Mutating an antibody Fv against a DNA ligase BRCT domain

The target is the BRCT domain of DNA ligase from Salinispora tropica.

Target sequence: QGPRPLEGVTVVVTGTLAGYSRDQAAEAIQSRGGKVTGSVSKKTAFVVVGDNPGTKAEKAAGLKVPVLDEEGFQVLLDAGPEAARAVARV

Starting Fv, numbered sequentially along each chain: VH: QVQLVQSGAEVKKPGASVKVSCKASGYTFTIYFMHWVRQAPGQGLEWMGYIHPTNGNISYHQNFKDRVTMTRDTSISTAYMELSRLRSDDTAVYYCARLSISIILPNSKAIWGQGTTVTVSS VL: DIVMSQSPSSLSASVGDRVTITCKSSQSLSWNFLGKKSLAWYQQKPGKSPKLLIYWVDERASGVPDRFSGSGSGTDFTLTISSLQPEDFATYYCQQFSEPYTFGQGTKLEIK

The two are predicted to dock like this:
């Protein structure tokens, strides 16, 4: 329904977020028109990392996919992908 | 410029409740968790829990889970901690804190409120 | 809960001394995507709020003098003050910063 500020934005989440469960993070992305996938690829716009992240964070570095922590994830949700890139690690 | 300003000291009797407020300014309130930490006289720091301001999700330390309520009002950038069924060993300074430490960048945005003294005595 | 055990509980030292304070966690701590453990050190002076000194084991917070340094691996962590200054007499706390967050019991550093 409403605005889709994350249309065309594919996100992978790895590790444990404090403020979002797996389902809550997915809902927050999807309700804004974004896509959540389980694998990092060249088409991935962002990888969101929580504590104790697995091999997906290493894959993001190899493919130069921007990495967000949970605060950066909140920026993505609130202000969109351009603002999120400013606080991401590349 | 960035600061957390807490409500004033409280004197309470055993069995009462206290609600401490923490007003944030100088930053986007909704991005960062708000933590509550207390310190009894002459004692160390004790983490009580946090609230995520955007969605209201909370995490309470088990020692406080049945007596503490953490809330927020995003329209005035203010967090609240209410502790019920007070007893004398709840006498302490209560702090709100933004304990933000970036997991991906070498920076820290930790800020503490000035503290609120709560005295519980008969 | 992860127990953070500090030692010593208190110590007396003179201006100019080198001081070390240790902190041991009861289990392995969580880590960031660079592999650094979620361990911080705070300074607190009487009547004041705690001040963050060190995070991610060895990263100095903004404005913290370089005489403060952190180190550690596994479950054993150390805060070092290389040459004590008068303003360094305070209580120091380690903290692991993953849920549920826990602090060490504190180390009171007093002037000799």
């Amino acid at each position: 329904q409403g605005p889709r500020p994350l249309e065309g934005v594919t996100v992978v989440v790895t590790g444990t977020l404090a403020g979002y469960s797996r389902d809550q993070a997915a809902e927050a992305i999807q309700s804004r028109g974004g896509k959540v996938t389980g694998s990092v690829s060249k088409k991935t716009a962002f990888v969101v990392v929580g504590d104790n992240p697995g091999t997906k964070a290493e894959k993001a570095a190899g493919l130069k996919v921007p990495v967000l922590d949970e605060e950066g994830f909140q920026v993505l949700l609130d202000a969109g992908p351009e603002a999120a890139r400013a606080v991401a690690r590349v | 410029q960035v600061q957390l300003v807490q409500s004033g000291a409280e004197v309470k009797k055993p069995g009462a409740s206290v609600k401490v407020s923490c007003k944030a300014s100088g930053y986007t309130f909704t991005i960062y968790f708000m933590h509550w930490v207390r310190q009894a006289p002459g004692q160390g720091l004790e983490w009580m829990g946090y609230i995520h301001p955007t969605n209201g999700n909370i995490s309470y330390h088990q020692n406080f889970k049945d007596r503490v309520t953490m809330t927020r009002d995003t329209s005035i950038s203010t967090a609240y901690m209410e502790l019920s069924r007070l007893r004398s060993d709840d006498t302490a300074v209560y702090y709100c804190a933004r304990l933000s430490i970036s997991i991906i960048l070498p920076n820290s945005k930790a800020i503490w409120g000035q503290g609120t003294t709560v005295t519980v005595s008969s | 809960d992860i127990v953070m055990s500090q030692s010593p509980s208190s110590l007396s030292a003179s201006v100019g001394d080198r001081v070390t304070i240790t902190c041991k966690s009861s289990q392995s701590l969580s880590w960031n995507f660079l592999g650094k453990k979620s361990l911080a050190w705070y300074q607190q002076k009487p009547g004041k709020s705690p001040k963050l000194l060190i995070y991610w084991v060895d990263e100095r917070a903004s404005g913290v003098p370089d005489r403060f340094s952190g180190s550690g691996s596994g479950t054993d962590f150390t805060l070092t003050i290389s040459s004590l200054q008068p303003e360094d007499f305070a209580t120091y706390y380690c903290q692991q910063f993953s849920e549920p967050y826990t602090f060490g019991q504190g180390t009171k550093l007093e002037i000799k």

All structures and binding effects here are a model's predictions, presumably reasonable but not measured.

Step 1 changes VH Tyr32 to Lys and VH Phe33 to Lys. The tyrosine rests against target Glu71, and the phenylalanine against target Ala18, Gly19 and Glu70. What is the predicted consequence for binding?

Result: Decline. The variant cannot be placed reliably on the target. Flexible lysines probably replace the rings' packing poorly, even beside glutamates, though neither mutation can be blamed alone. The starting Fv remains the working design.

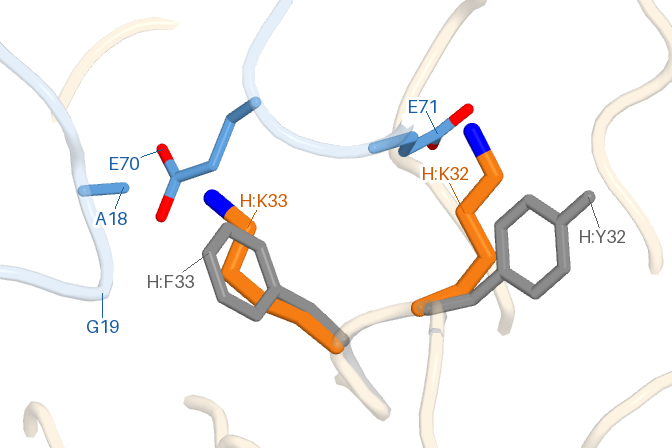
VH Tyr32 to Lys and VH Phe33 to Lys, with old side chains gray, new ones orange, and target Ala18, Gly19, Glu70 and Glu71 blue. Only one of the repeated predictions is pictured each time, with dashes for its possible hydrogen bonds; the text goes by what most predictions agree on, which may be fewer bonds.

Step 2 changes VH Ser100 to Asp. The serine hydrogen-bonds to target Glu71. Is predicted binding better afterward, or not?

Result: Not better; it is far worse. No dependable binding pose emerges. Aspartate likely removes a hydrogen-bond donor and sets one negative charge against another.

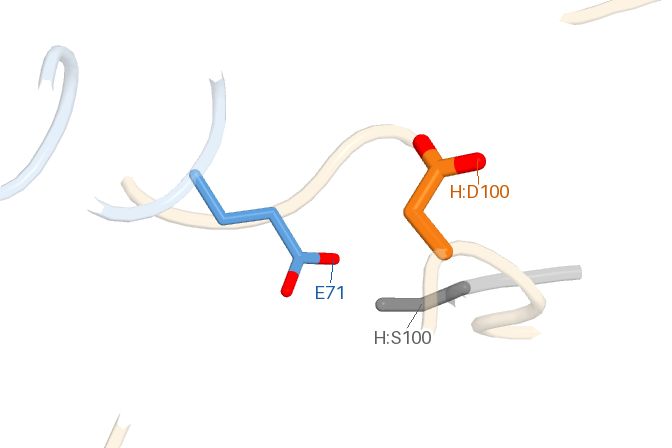
VH Ser100 to Asp, beside target Glu71.

Step 3 changes VH Ile104 to Thr. The isoleucine lies against target Val67, Leu68, Asp69 and Arg89, with a backbone hydrogen bond to that arginine. Does the mutation raise predicted binding?

Result: It does, greatly, and it enters the working design. Threonine contacts target Leu68 and Asp69, hydrogen-bonding to the latter through both side chain and backbone. VH Leu105 also gains contact with target Val75. A small hydroxyl-bearing residue seems to suit the aspartate better than a larger hydrocarbon does.

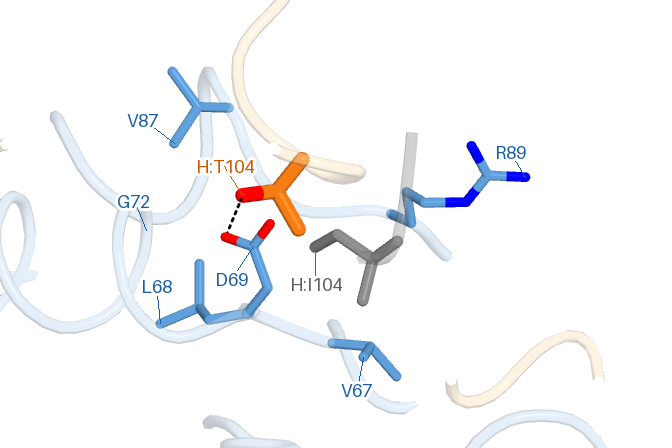
VH Ile104 to Thr, among target Val67, Leu68, Asp69 and Arg89.

Step 4 changes VH Thr104 to Arg, replacing the residue that touches target Leu68 and bonds to target Asp69. Is that good or bad for binding?

Result: Bad; predicted affinity drops sharply, so threonine stays. The modelled complex becomes uncertain. Arginine's charge complements aspartate, but its length probably cannot be accommodated here.

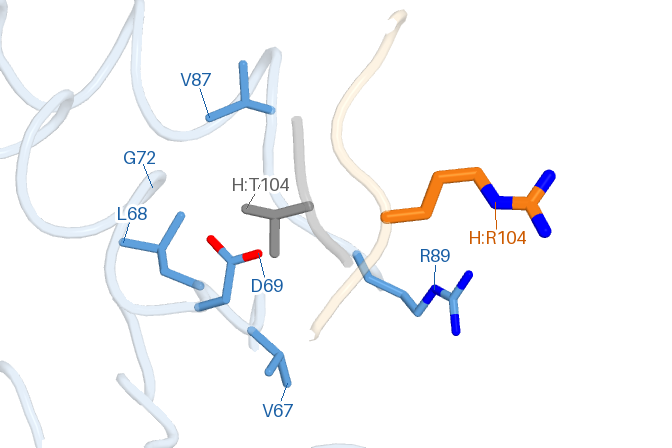
VH Thr104 to Arg, among target Val67, Leu68, Asp69 and Arg89.

Step 5 changes VH Ser102 to Lys. The serine hydrogen-bonds to target Asp69 and touches target Glu71. Does this make the Fv bind better?

Result: No, it is predicted to bind much worse. There is no trustworthy pose to inspect. The site likely needs a short hydrogen-bond donor in a precise place, which a long, charged side chain cannot supply.

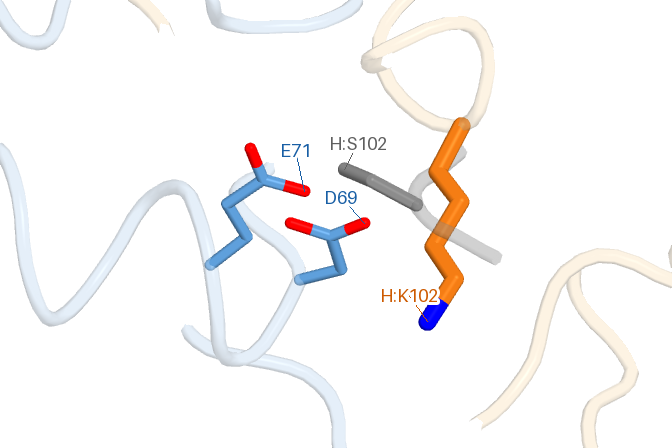
VH Ser102 to Lys, near target Asp69 and Glu71.

Step 6 changes VL Asn32 to Leu. The asparagine only grazes target Pro53. Which word describes the expected effect on binding?

Result: Decline. Leucine just brushes target Asp51, while VH Ile103 trades packing against target Asp69 for target Arg89. A hydrophobic group may be poorly suited to this polar edge.

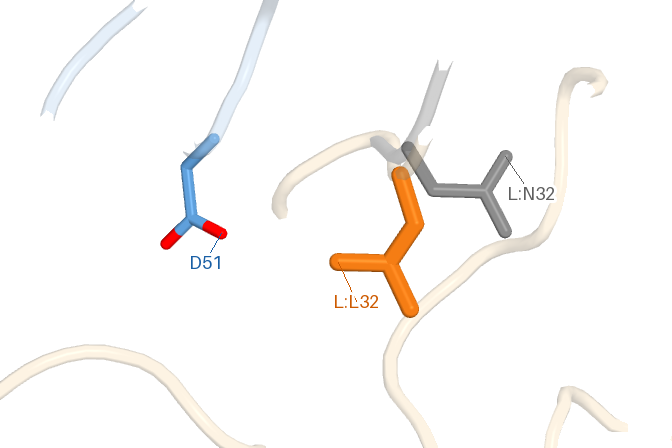
VL Asn32 to Leu, beside target Asp51.

Step 7 changes VH Thr54 to Gly. In the working design, the threonine makes only glancing contact with target Tyr20, Gln74 and Asp78. Is binding better afterward, or not?

Result: Better, yes, in the prediction, and the mutation is carried forward. Glycine scarcely reaches target Gln74, but VH His52 now packs against that glutamine, and VH Asn55 against target Tyr20. Removing the side chain may let the loop settle closer.

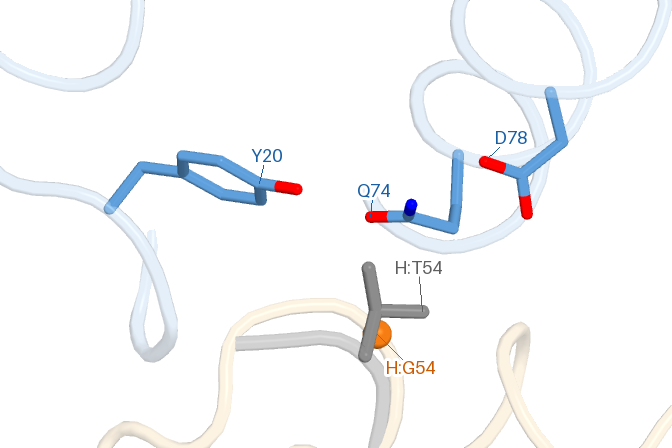
VH Thr54 to Gly, near target Tyr20, Gln74 and Asp78.

Step 8 changes VH Leu105 to Tyr. The leucine sits against target Glu71, Val75 and Val87. Does the mutation raise binding?

Result: It doesn't; it lowers computed binding substantially. Tyrosine keeps the valine contacts but loses the glutamate, and VH Pro106 now meets target Val87. The large, flat ring probably fits this patch less well than branched leucine.

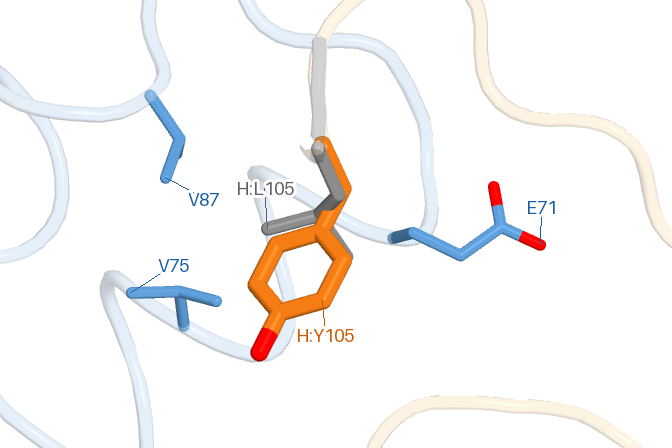
VH Leu105 to Tyr, with target Glu71, Val75 and Val87.

Step 9 changes VH Pro106 to Ile. The proline has no consistent target contact in the working design. Is the swap good or bad for binding?

Result: Bad; expected affinity falls steeply. The model finds no convincing placement. Proline's constrained backbone may hold the CDR-H3 loop in the shape its contacting neighbors need.

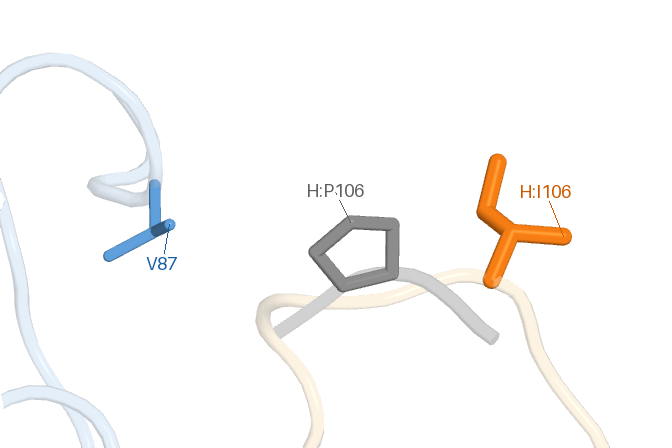
VH Pro106 to Ile, near target Val87.

Step 10 changes VH Thr104 to Met. The threonine still touches target Leu68 and Asp69 and hydrogen-bonds to the aspartate. Does the Fv bind better with methionine?

Result: No, predicted binding is worse. Methionine adds contact with target Val67 but lacks the hydrogen bond, and VH Leu105 loses target Val75. Wider packing apparently cannot make up for the hydroxyl.

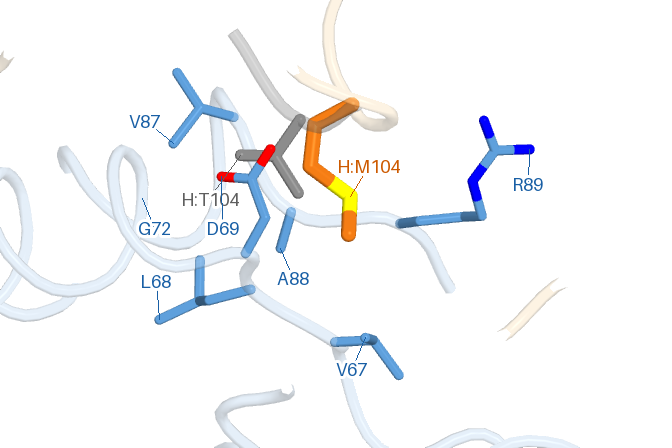
VH Thr104 to Met, among target Val67, Leu68, Asp69 and Arg89.

Step 11 changes VH Ile101 to Tyr. The isoleucine does not steadily engage the target. What change in binding is predicted?

Result: Negligible, and isoleucine stays. Tyrosine makes no lasting contact either. VH Pro106 gains packing with target Val87, while VH Ile103 and VH Leu105 lose theirs with target Asp69 and Val75, respectively. These shifts do not clearly explain the flat outcome.

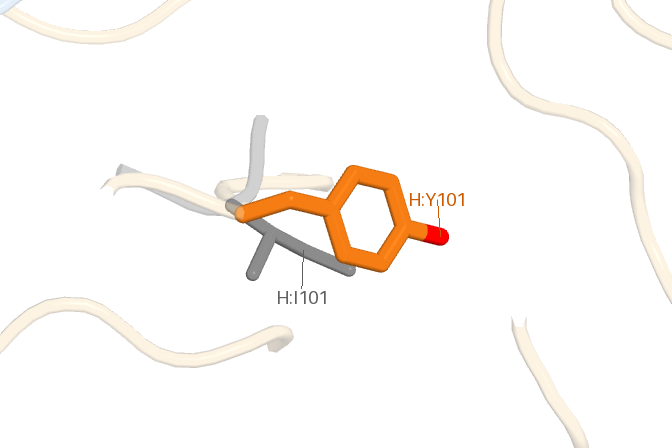
VH Ile101 to Tyr, with no target residue close enough to draw.

Step 12 changes VH His52 to Trp. The histidine nestles against target Gly19, Tyr20 and Gln74 and hydrogen-bonds to the glutamine. Is modelled binding better afterward, or not?

Result: Not better; it is much worse. The Fv's position on the target becomes doubtful. Tryptophan is probably too bulky to reproduce histidine's fit and hydrogen bond.

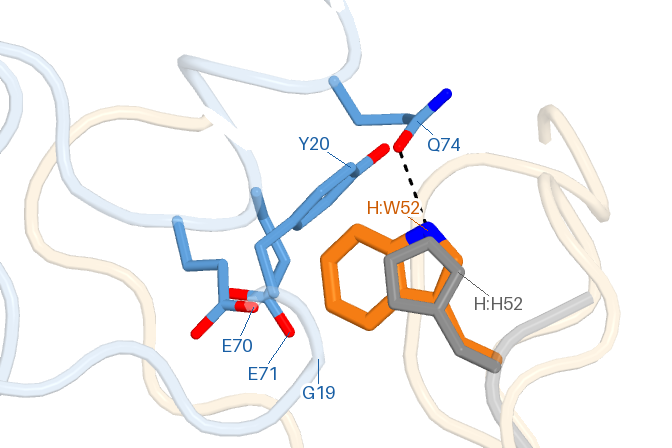
VH His52 to Trp, with target Gly19, Tyr20 and Gln74.

Step 13 changes VH Leu105 to Lys, replacing the side chain that contacts target Glu71, Val75 and Val87. Does this raise binding?

Result: It doesn't; predicted binding falls a long way, with no reliable pose. Despite the nearby glutamate, burying a charge against valines is likely costly. Together with the tyrosine variant, this suggests a preference for a compact aliphatic residue.

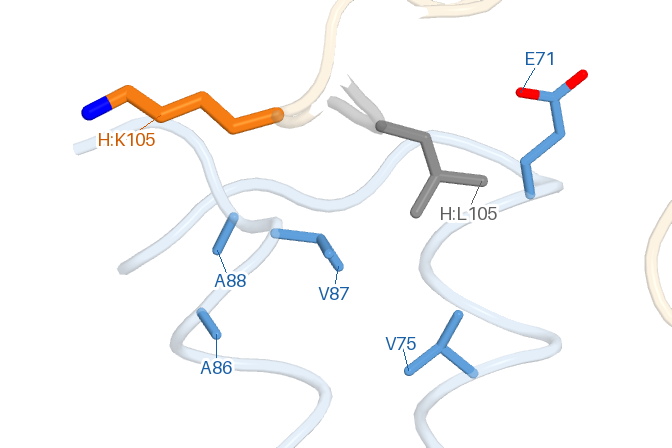
VH Leu105 to Lys, near target Glu71, Val75 and Val87.

Step 14 changes VL Asn32 to Tyr. The asparagine lightly touches target Pro53. Is this good or bad for binding?

Result: Bad; computed affinity drops. Tyrosine packs against target Gly50 and Asp51, so contacts alone do not explain the loss. Since leucine also fares worse, a small polar residue may better suit this loop.

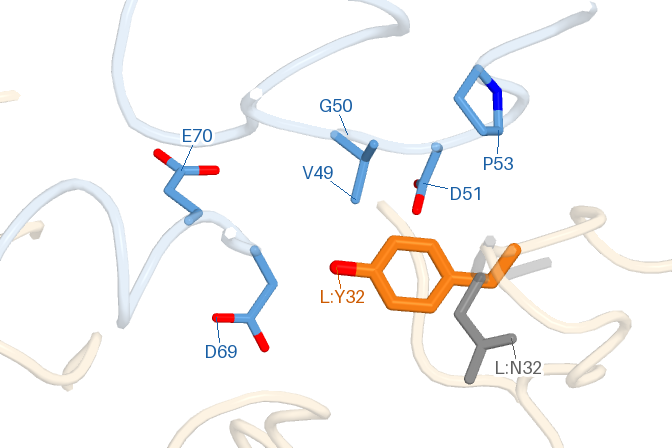
VL Asn32 to Tyr, near target Gly50, Asp51 and Pro53.

Step 15 changes VL Ser38 to Lys and VL Phe97 to Gln. Neither original residue keeps in contact with the target. Does the pair make the Fv bind better?

Result: Yes, predicted binding goes up, and both mutations are kept. Lysine lies against target Asp51 and forms a salt bridge with it, while glutamine has no stable target contact. The bridge is a plausible cause, but neither mutation is tested alone.

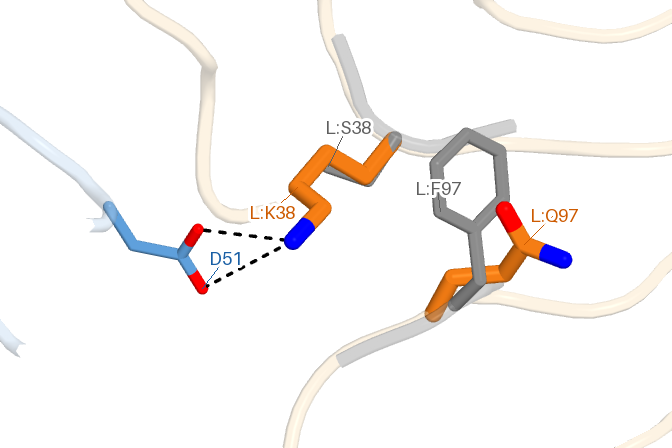
VL Ser38 to Lys and VL Phe97 to Gln, with target Asp51.

The best design in the series combines VH Thr54 to Gly, VH Ile104 to Thr, VL Ser38 to Lys and VL Phe97 to Gln. It is predicted to bind far better than the start, with a confidently modelled interface.

Final Fv: VH: QVQLVQSGAEVKKPGASVKVSCKASGYTFTIYFMHWVRQAPGQGLEWMGYIHPGNGNISYHQNFKDRVTMTRDTSISTAYMELSRLRSDDTAVYYCARLSISITLPNSKAIWGQGTTVTVSS VL: DIVMSQSPSSLSASVGDRVTITCKSSQSLSWNFLGKKKLAWYQQKPGKSPKLLIYWVDERASGVPDRFSGSGSGTDFTLTISSLQPEDFATYYCQQQSEPYTFGQGTKLEIK

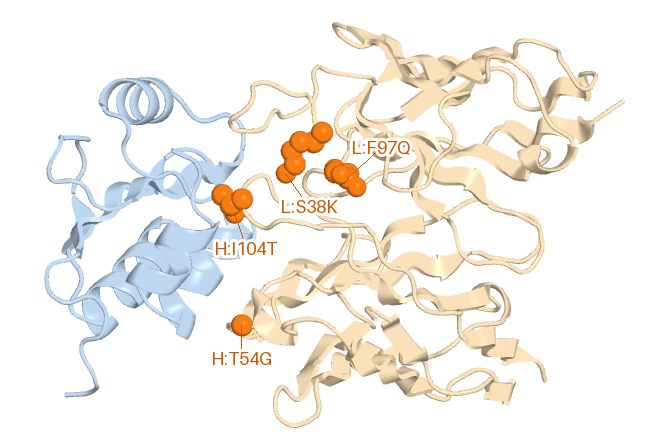
The final complex, with the target pale blue, the Fv pale orange and side chains that differ from the start as orange spheres.

Against this target, the predictions favor small hydroxyl side chains at VH 100, 102 and 104, hydrogen-bonding to target Asp69 and Glu71. They also favor VH Leu105 against target Val75 and Val87, with VH Pro106 next to it. Around target Ala18 to Tyr20 and Glu70 to Gln74, they favor the aromatic pair VH Tyr32 and Phe33, the modest ring of VH His52, and glycine at VH 54.

In the modelled light chain, VL Trp31 holds target Asn52, and VL Phe33 covers target Val49, Ala57, Val67 and Arg89, though neither is varied. The predictions favor keeping VL Asn32 and placing VL Lys38, accompanied by VL Gln97, within reach of target Asp51. They disfavor an acid facing target Glu71, extra bulk at close-fitting positions, and long basic side chains at VH 102, 104 or 105, however acidic the nearby surface looks.